Student: The target is a bacterial death-on-curing family toxin from a type II toxin-antitoxin system.

Target sequence: MSRGPRWIPLQAVIDLQQEQIAEHGGLPGVQQPGGLEAALARPRQLQAYGNKPDLCALAAAYAWGISKNHPFVDGNKRMALLAIYVFLGLNGWHLDAREEEAFRVIMALAEGGLDEDELAAWIRANSLKATRR

Starting nanobody, numbered sequentially: EVQLVESGGGLVQPGGSLRLSCAASGYTLSLMYMGWYRQAPGKGREFVAAIDLFGGTEYADSVKGRFTISRDNSKNTVYLQMNSLRAEDTAVYYCAAQTIMRPTYEYWGQGTQVTVSS

The two are predicted to dock like this:
Amino acid sequence: MSRGPRWIPLQAVIDLQQEQIAEHGGLPGVQQPGGLEAALARPRQLQAYGNKPDLCALAAAYAWGISKNHPFVDGNKRMALLAIYVFLGLNGWHLDAREEEAFRVIMALAEGGLDEDELAAWIRANSLKATRR
Amino acid sequence: EVQLVESGGGLVQPGGSLRLSCAASGYTLSLMYMGWYRQAPGKGREFVAAIDLFGGTEYADSVKGRFTISRDNSKNTVYLQMNSLRAEDTAVYYCAAQTIMRPTYEYWGQGTQVTVSS
């Protein structure tokens, strides 16, 4: 890799939440802006100060931060899942799991039944290199 | 149901330019990737260019420096500016799109013909 990972822009996450609400219902918006910024900073901090995290650990850090900080009015679990897909996609990988299973994994994370390292392991076991060419 | 409609193809002399457009309709989710492929008669489909939702671009080596992909998220439209066209660029150009939660391109347009001839 010629440089570090591509990170998810703040505005992109805000826009995606609005689209998810438009499709699935609920209220758009960020209820805790500082919590959202902290969630998006967590993977960058993990790379800077952590023990050589891979892309899957960084994707898990996004999902954990959004799930823990609950920054949106609605759709926090779905946004945690989408962050995994978006981050991996930006970096040439795809989470290849049934949507129902992936959502159940995120629900378990939110309820405390799965920790961040276990999430990273699940992401690692279910990710494939993107084949856009 | 996403539908992709290409436009802007036509006949052009070598060294000329064309701008292709691809408009997505019926869409309420972000298209994570949009791109262009081309297929000349009797040949396989070949990648030309792609752009992600956040402006990151990728190009086939054969078009780098001559083609520019861009995206207008407010209109769900992607463009391909094709400059310094050559006979070898003659093909049907297809727009393709991939949503965030899918592993590959799953929506394709009907194609627009580009012909470069002297």

Every structure and effect on binding here comes from computation, not experiment.

What does Y27R/S30Q/P103R do to the nanobody?

Tutor: It is disfavored by the calculation. Neither the start nor this variant, altered in CDR1 and CDR3, has a reliable placement on the toxin, so contacts cannot explain why.

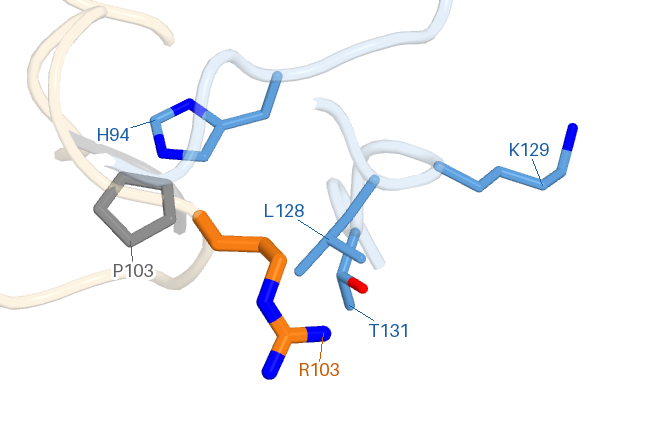
P103R near target H94, L128 and K129, with old side chains gray, new ones orange and target residues blue. In every panel, a dashed line is a polar contact in that particular model; the text goes by what most predictions agree on, which may be fewer bonds.

Student: And L29H/Y59D/Y105Q?

Tutor: It is a poorer predicted binder. Each CDR gains a more polar residue, but the binding mode remains uncertain.

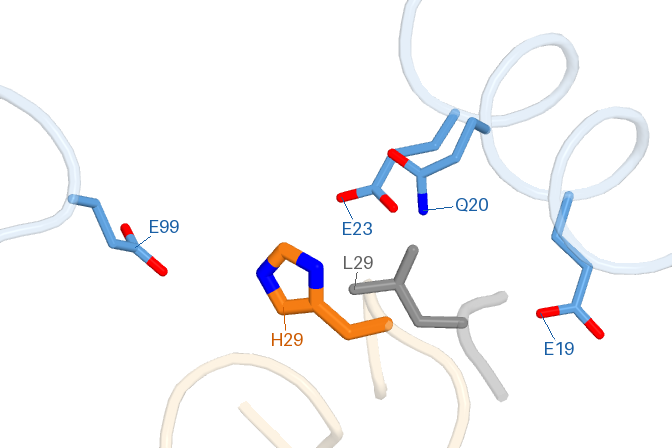
L29H near target E19, Q20 and E23.

Student: What about Y33H/Y59P/P103R?

Tutor: This is expected to reduce affinity. Tyrosines leave CDR1 and CDR2, again with no trustworthy complex to interpret.

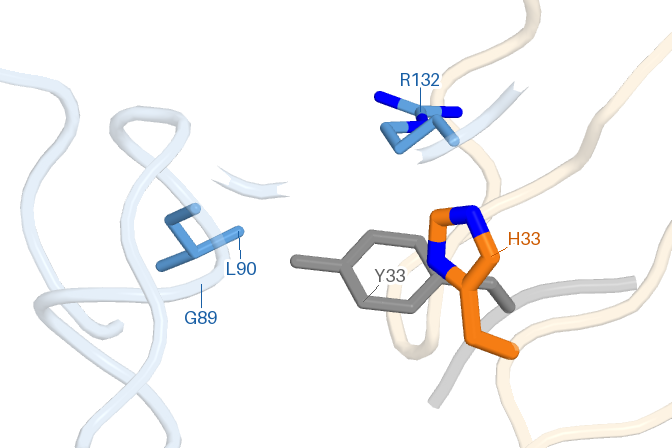
Y33H near target G89, L90 and R132.

Student: How does L29I/S30A/R102K fare?

Tutor: The calculation disfavors it. These conservative substitutions leave the placement unresolved, and the start remains the running best.

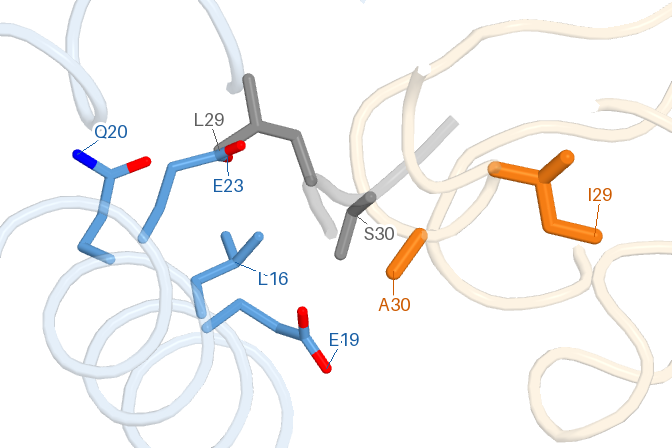
S30A and L29I near target L16, E19 and E23.

Student: And S30Q/G56D/P103R?

Tutor: It is a better predicted binder and becomes the running best. A defined complex appears. In CDR1, Q30 hydrogen-bonds to target E23 and, through backbone, to E19. In CDR2, D56 forms a salt bridge with target R6. In CDR3, R103 pairs with target D96 and lies against H94 and L128. S30Q and P103R were both in a disfavored variant, so complementary charge at 56 may matter, though that variant also carried Y27R.

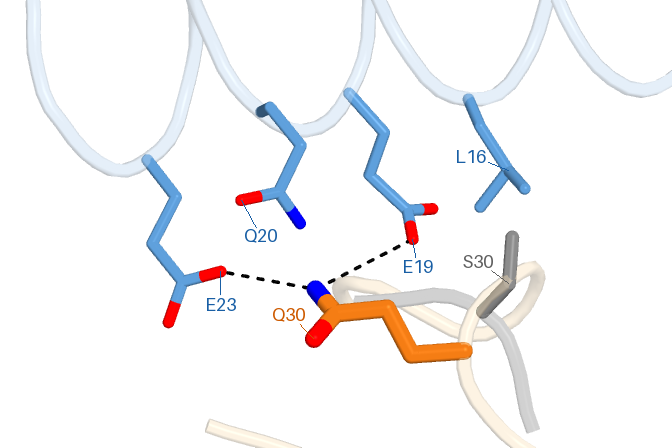
S30Q near target E19, Q20 and E23.

Student: What happens with L29F/I100T/R103S/Y105V?

Tutor: It is strongly disfavored by the calculation, and the placement becomes uncertain. In the running best, L29 meets target D15 and E19, I100 rests on the hydrophobic helix residues L16, Y85 and V86, and Y105 lies along the tail at R132 and R133. Shrinking I100 and Y105 while removing the charge that pairs R103 with target D96 plausibly weakens several supports together.

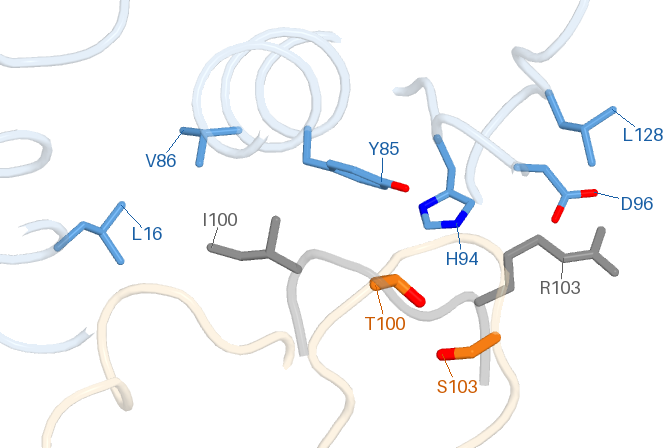
I100T and R103S overlaid on the earlier pose, near target Y85, V86 and D96.

Student: And Y27N/F54Y/Y59I?

Tutor: A poorer predicted binder results. Y27 reaches target E19, A22 and E23, whereas the smaller asparagine keeps only E19. F54 sits against target P9 and L90, but tyrosine meets R6 instead. Position 59 grazes target R133 either way, and I100 loses target L16. Reduced packing may account for the decline.

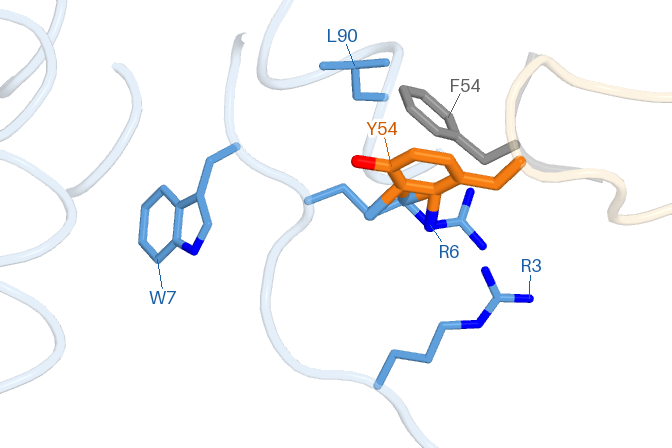
F54Y near target R6, W7 and L90, with the old binder overlaid on the new pose.

Student: What about F54A/R102N?

Tutor: The calculation favors it, making it the running best. A54 only brushes target R6, P9 and L90, and position 102 stays marginal near target H94. Elsewhere, D52 gains a salt bridge to target R6 and Y59 a backbone hydrogen bond to R133, while Y27 loses its bond to A22. Removing the ring may let CDR2 settle against the arginines, though neither substitution is tested alone.

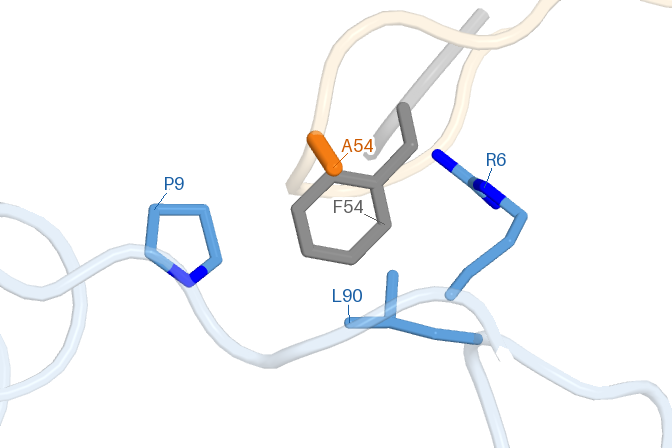
F54A near target R6, P9 and L90.

Student: And G26S/L53V/R103K?

Tutor: It is expected to reduce affinity sharply, and no dependable complex remains. G26 has no persistent contact, but L53 touches target V86, and R103 lies against target H94 and L128 while bonding to the K129 backbone. Lysine keeps the charge without arginine's flat guanidinium, and valine has less reach than leucine. Either could matter, as could losing glycine's flexibility.

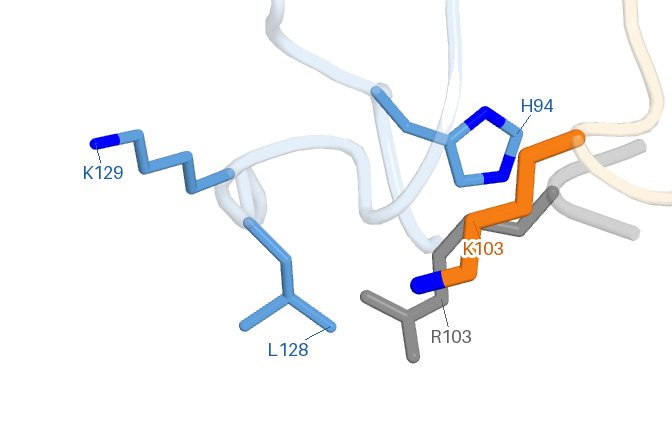
R103K near target H94, L128 and K129.

Student: How about L53A/D56T?

Tutor: This is a far poorer predicted binder, with no settled placement. Alanine trims the side chain that meets target V86, and threonine lacks the charge that pairs with target R6. The cost cannot be divided between them.

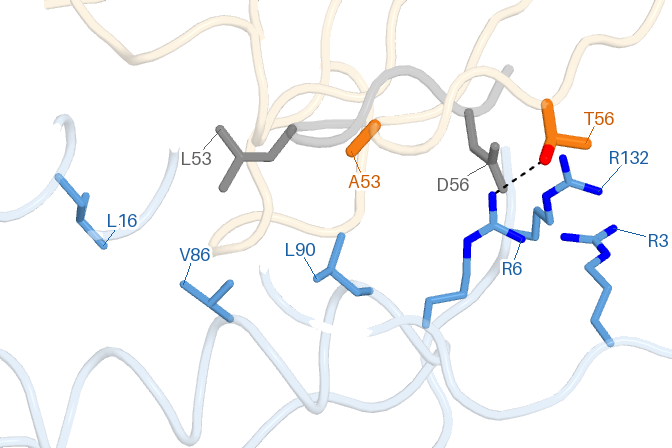
D56T and L53A near target R6, V86 and R132.

Student: And D52P/Y59F?

Tutor: The calculation heavily disfavors it, and the complex is again unresolved. D52 bridges target R6 and R132, while proline removes that charge and constrains the loop. It is the likelier cause, since Y59's backbone hydrogen bond with target R133 should not need the hydroxyl.

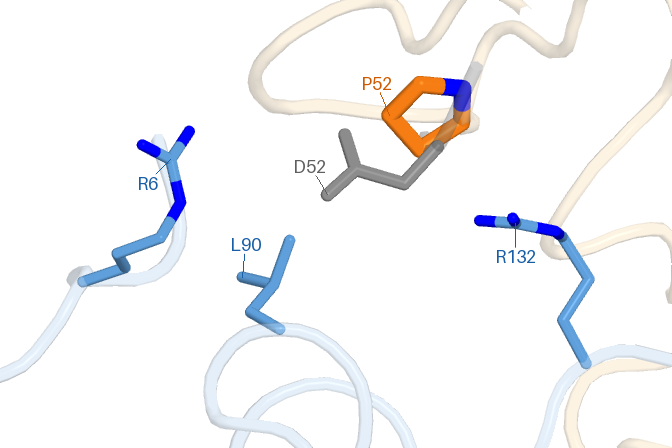
D52P near target R6, L90 and R132.

Student: What does G26P/L29E/T57I do?

Tutor: Predicted binding is essentially unchanged, so the running best stays. Position 26 remains out of contact, 29 gives up target D15 and E19, and 57 loses a faint touch on R132. The nanobody shifts, with R103 gaining hydrogen bonds to target G89 and H94 as Q30, Y33 and Y59 lose theirs to E23, G89 and R133. These changes may roughly cancel.

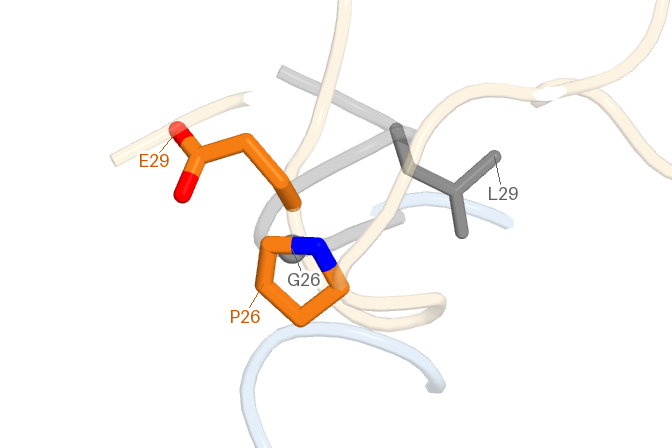
L29E and G26P, with the old binder overlaid on the new pose and no target residue close enough to draw.

Student: And M32L/E58D/Q98K/M101L?

Tutor: It is expected to enhance affinity greatly and becomes the running best. Q98 only skims the target's tail, whereas the longer K98 hydrogen-bonds to T131, including its backbone. D58 preserves the salt bridge with target R133 and now lies against R132.

Some packing goes: position 32 leaves target G89 and L90, and 101 keeps Y85 but loses L82 and E99. CDR1 rearranges, with T28, Q30 and L31 meeting target E19, A12 and L16 respectively, as Y27 and L29 lose contacts. A firmer hold on the tail and a reseated CDR1 could explain the gain, but no substitution earns it individually.

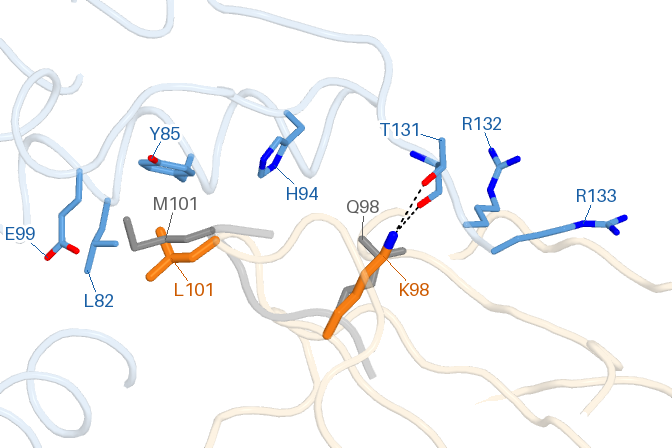
M101L and Q98K near target Y85, T131 and R132.

Student: What about Y33F/I100S?

Tutor: It is a much poorer predicted binder. Y33 lightly touches target G89, W93, A130 and T131, while F33 rests on R132. S100 still meets target Y85 and V86, but offers less nonpolar surface and loses the backbone hydrogen bond to H94. Although L32 gains target G89, the new contacts of T28, Q30 and L31 disappear. Isoleucine may help seat the whole interface, with the lost tyrosine hydroxyl another possible factor.

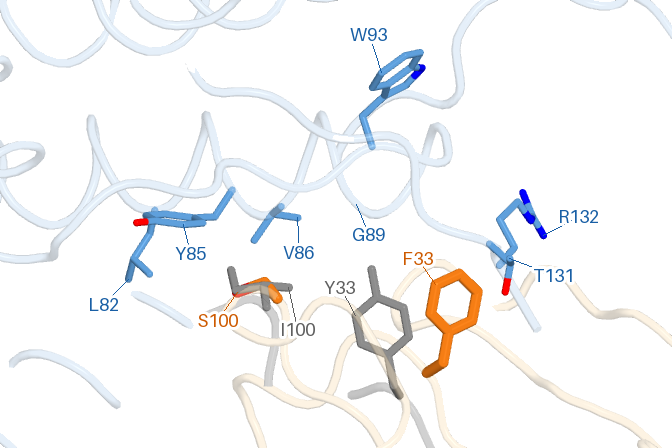
I100S and Y33F near target Y85, V86 and R132.

Student: And D56N/Y59F/K98R?

Tutor: The calculation disfavors it by a wide margin. D56 forms salt bridges with target R6 and R132, but the similarly sized, neutral asparagine merely grazes R132. F59 retains the backbone bond with target R133, and R98 keeps only its bond to the T131 backbone. The lost charge is the most plausible cause, though it is not isolated.

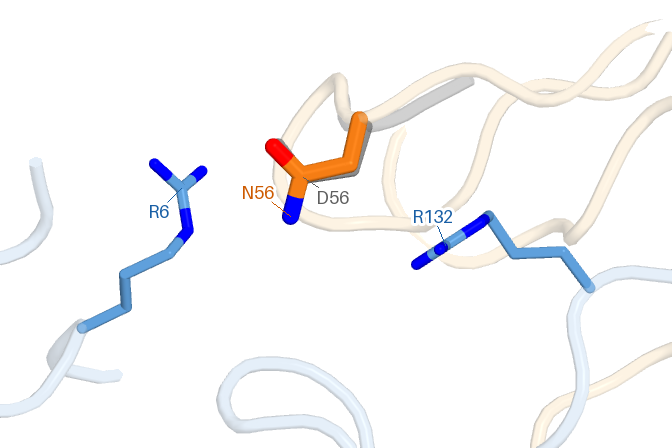
D56N near target R6 and R132.

Student: How does Y33M/M34I/L101E fare?

Tutor: It is favored by the calculation and becomes the running best. Flexible M33 fits against target T131 and R132, replacing tyrosine's glancing contacts. Position 34 stays off the interface. E101 keeps target Y85 and reaches L82, with no salt bridge evident. The added packing may outweigh D56's lost backbone bond with target R132.

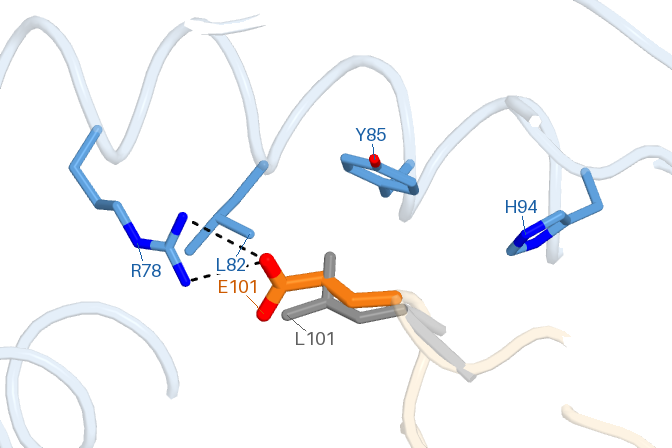
L101E near target R78, L82 and Y85.

Student: Which design is best overall?

Tutor: This last one, a far better predicted binder than the start, with a confidently modelled interface. It carries S30Q/M32L/Y33M/M34I/F54A/G56D/E58D/Q98K/M101E/R102N/P103R.

Final sequence: EVQLVESGGGLVQPGGSLRLSCAASGYTLQLLMIGWYRQAPGKGREFVAAIDLAGDTDYADSVKGRFTISRDNSKNTVYLQMNSLRAEDTAVYYCAAKTIENRTYEYWGQGTQVTVSS

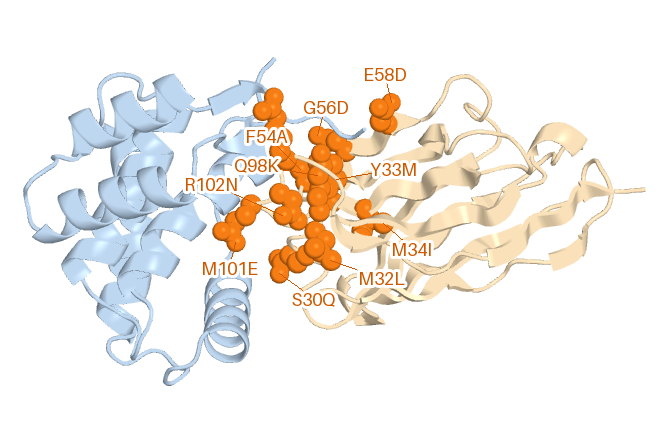
The final complex, with the target pale blue, the binder pale orange and side chains differing from the start as orange spheres.

Student: So what does this target want from a binder?

Tutor: The predictions favor an acidic CDR2 facing its arginines: D52 with target R132, D56 with R6 and R132, and D58 with R133. They favor a small residue at 54, and K98, M33 and Y105 along the target's tail.

On the target's helices, they favor nonpolar packing: I100 on Y85 and V86, L31 on A12, L16 and V86, and L53 on G89, with E101 reaching L82 and Y85. Arginine suits 103, where it lies on target H94 and pairs with D96.

Since the substitutions come in groups, each preference is an inference, but the predictions argue against neutralizing 52 or 56, shrinking 53, putting small polar residues at 100, or replacing R103.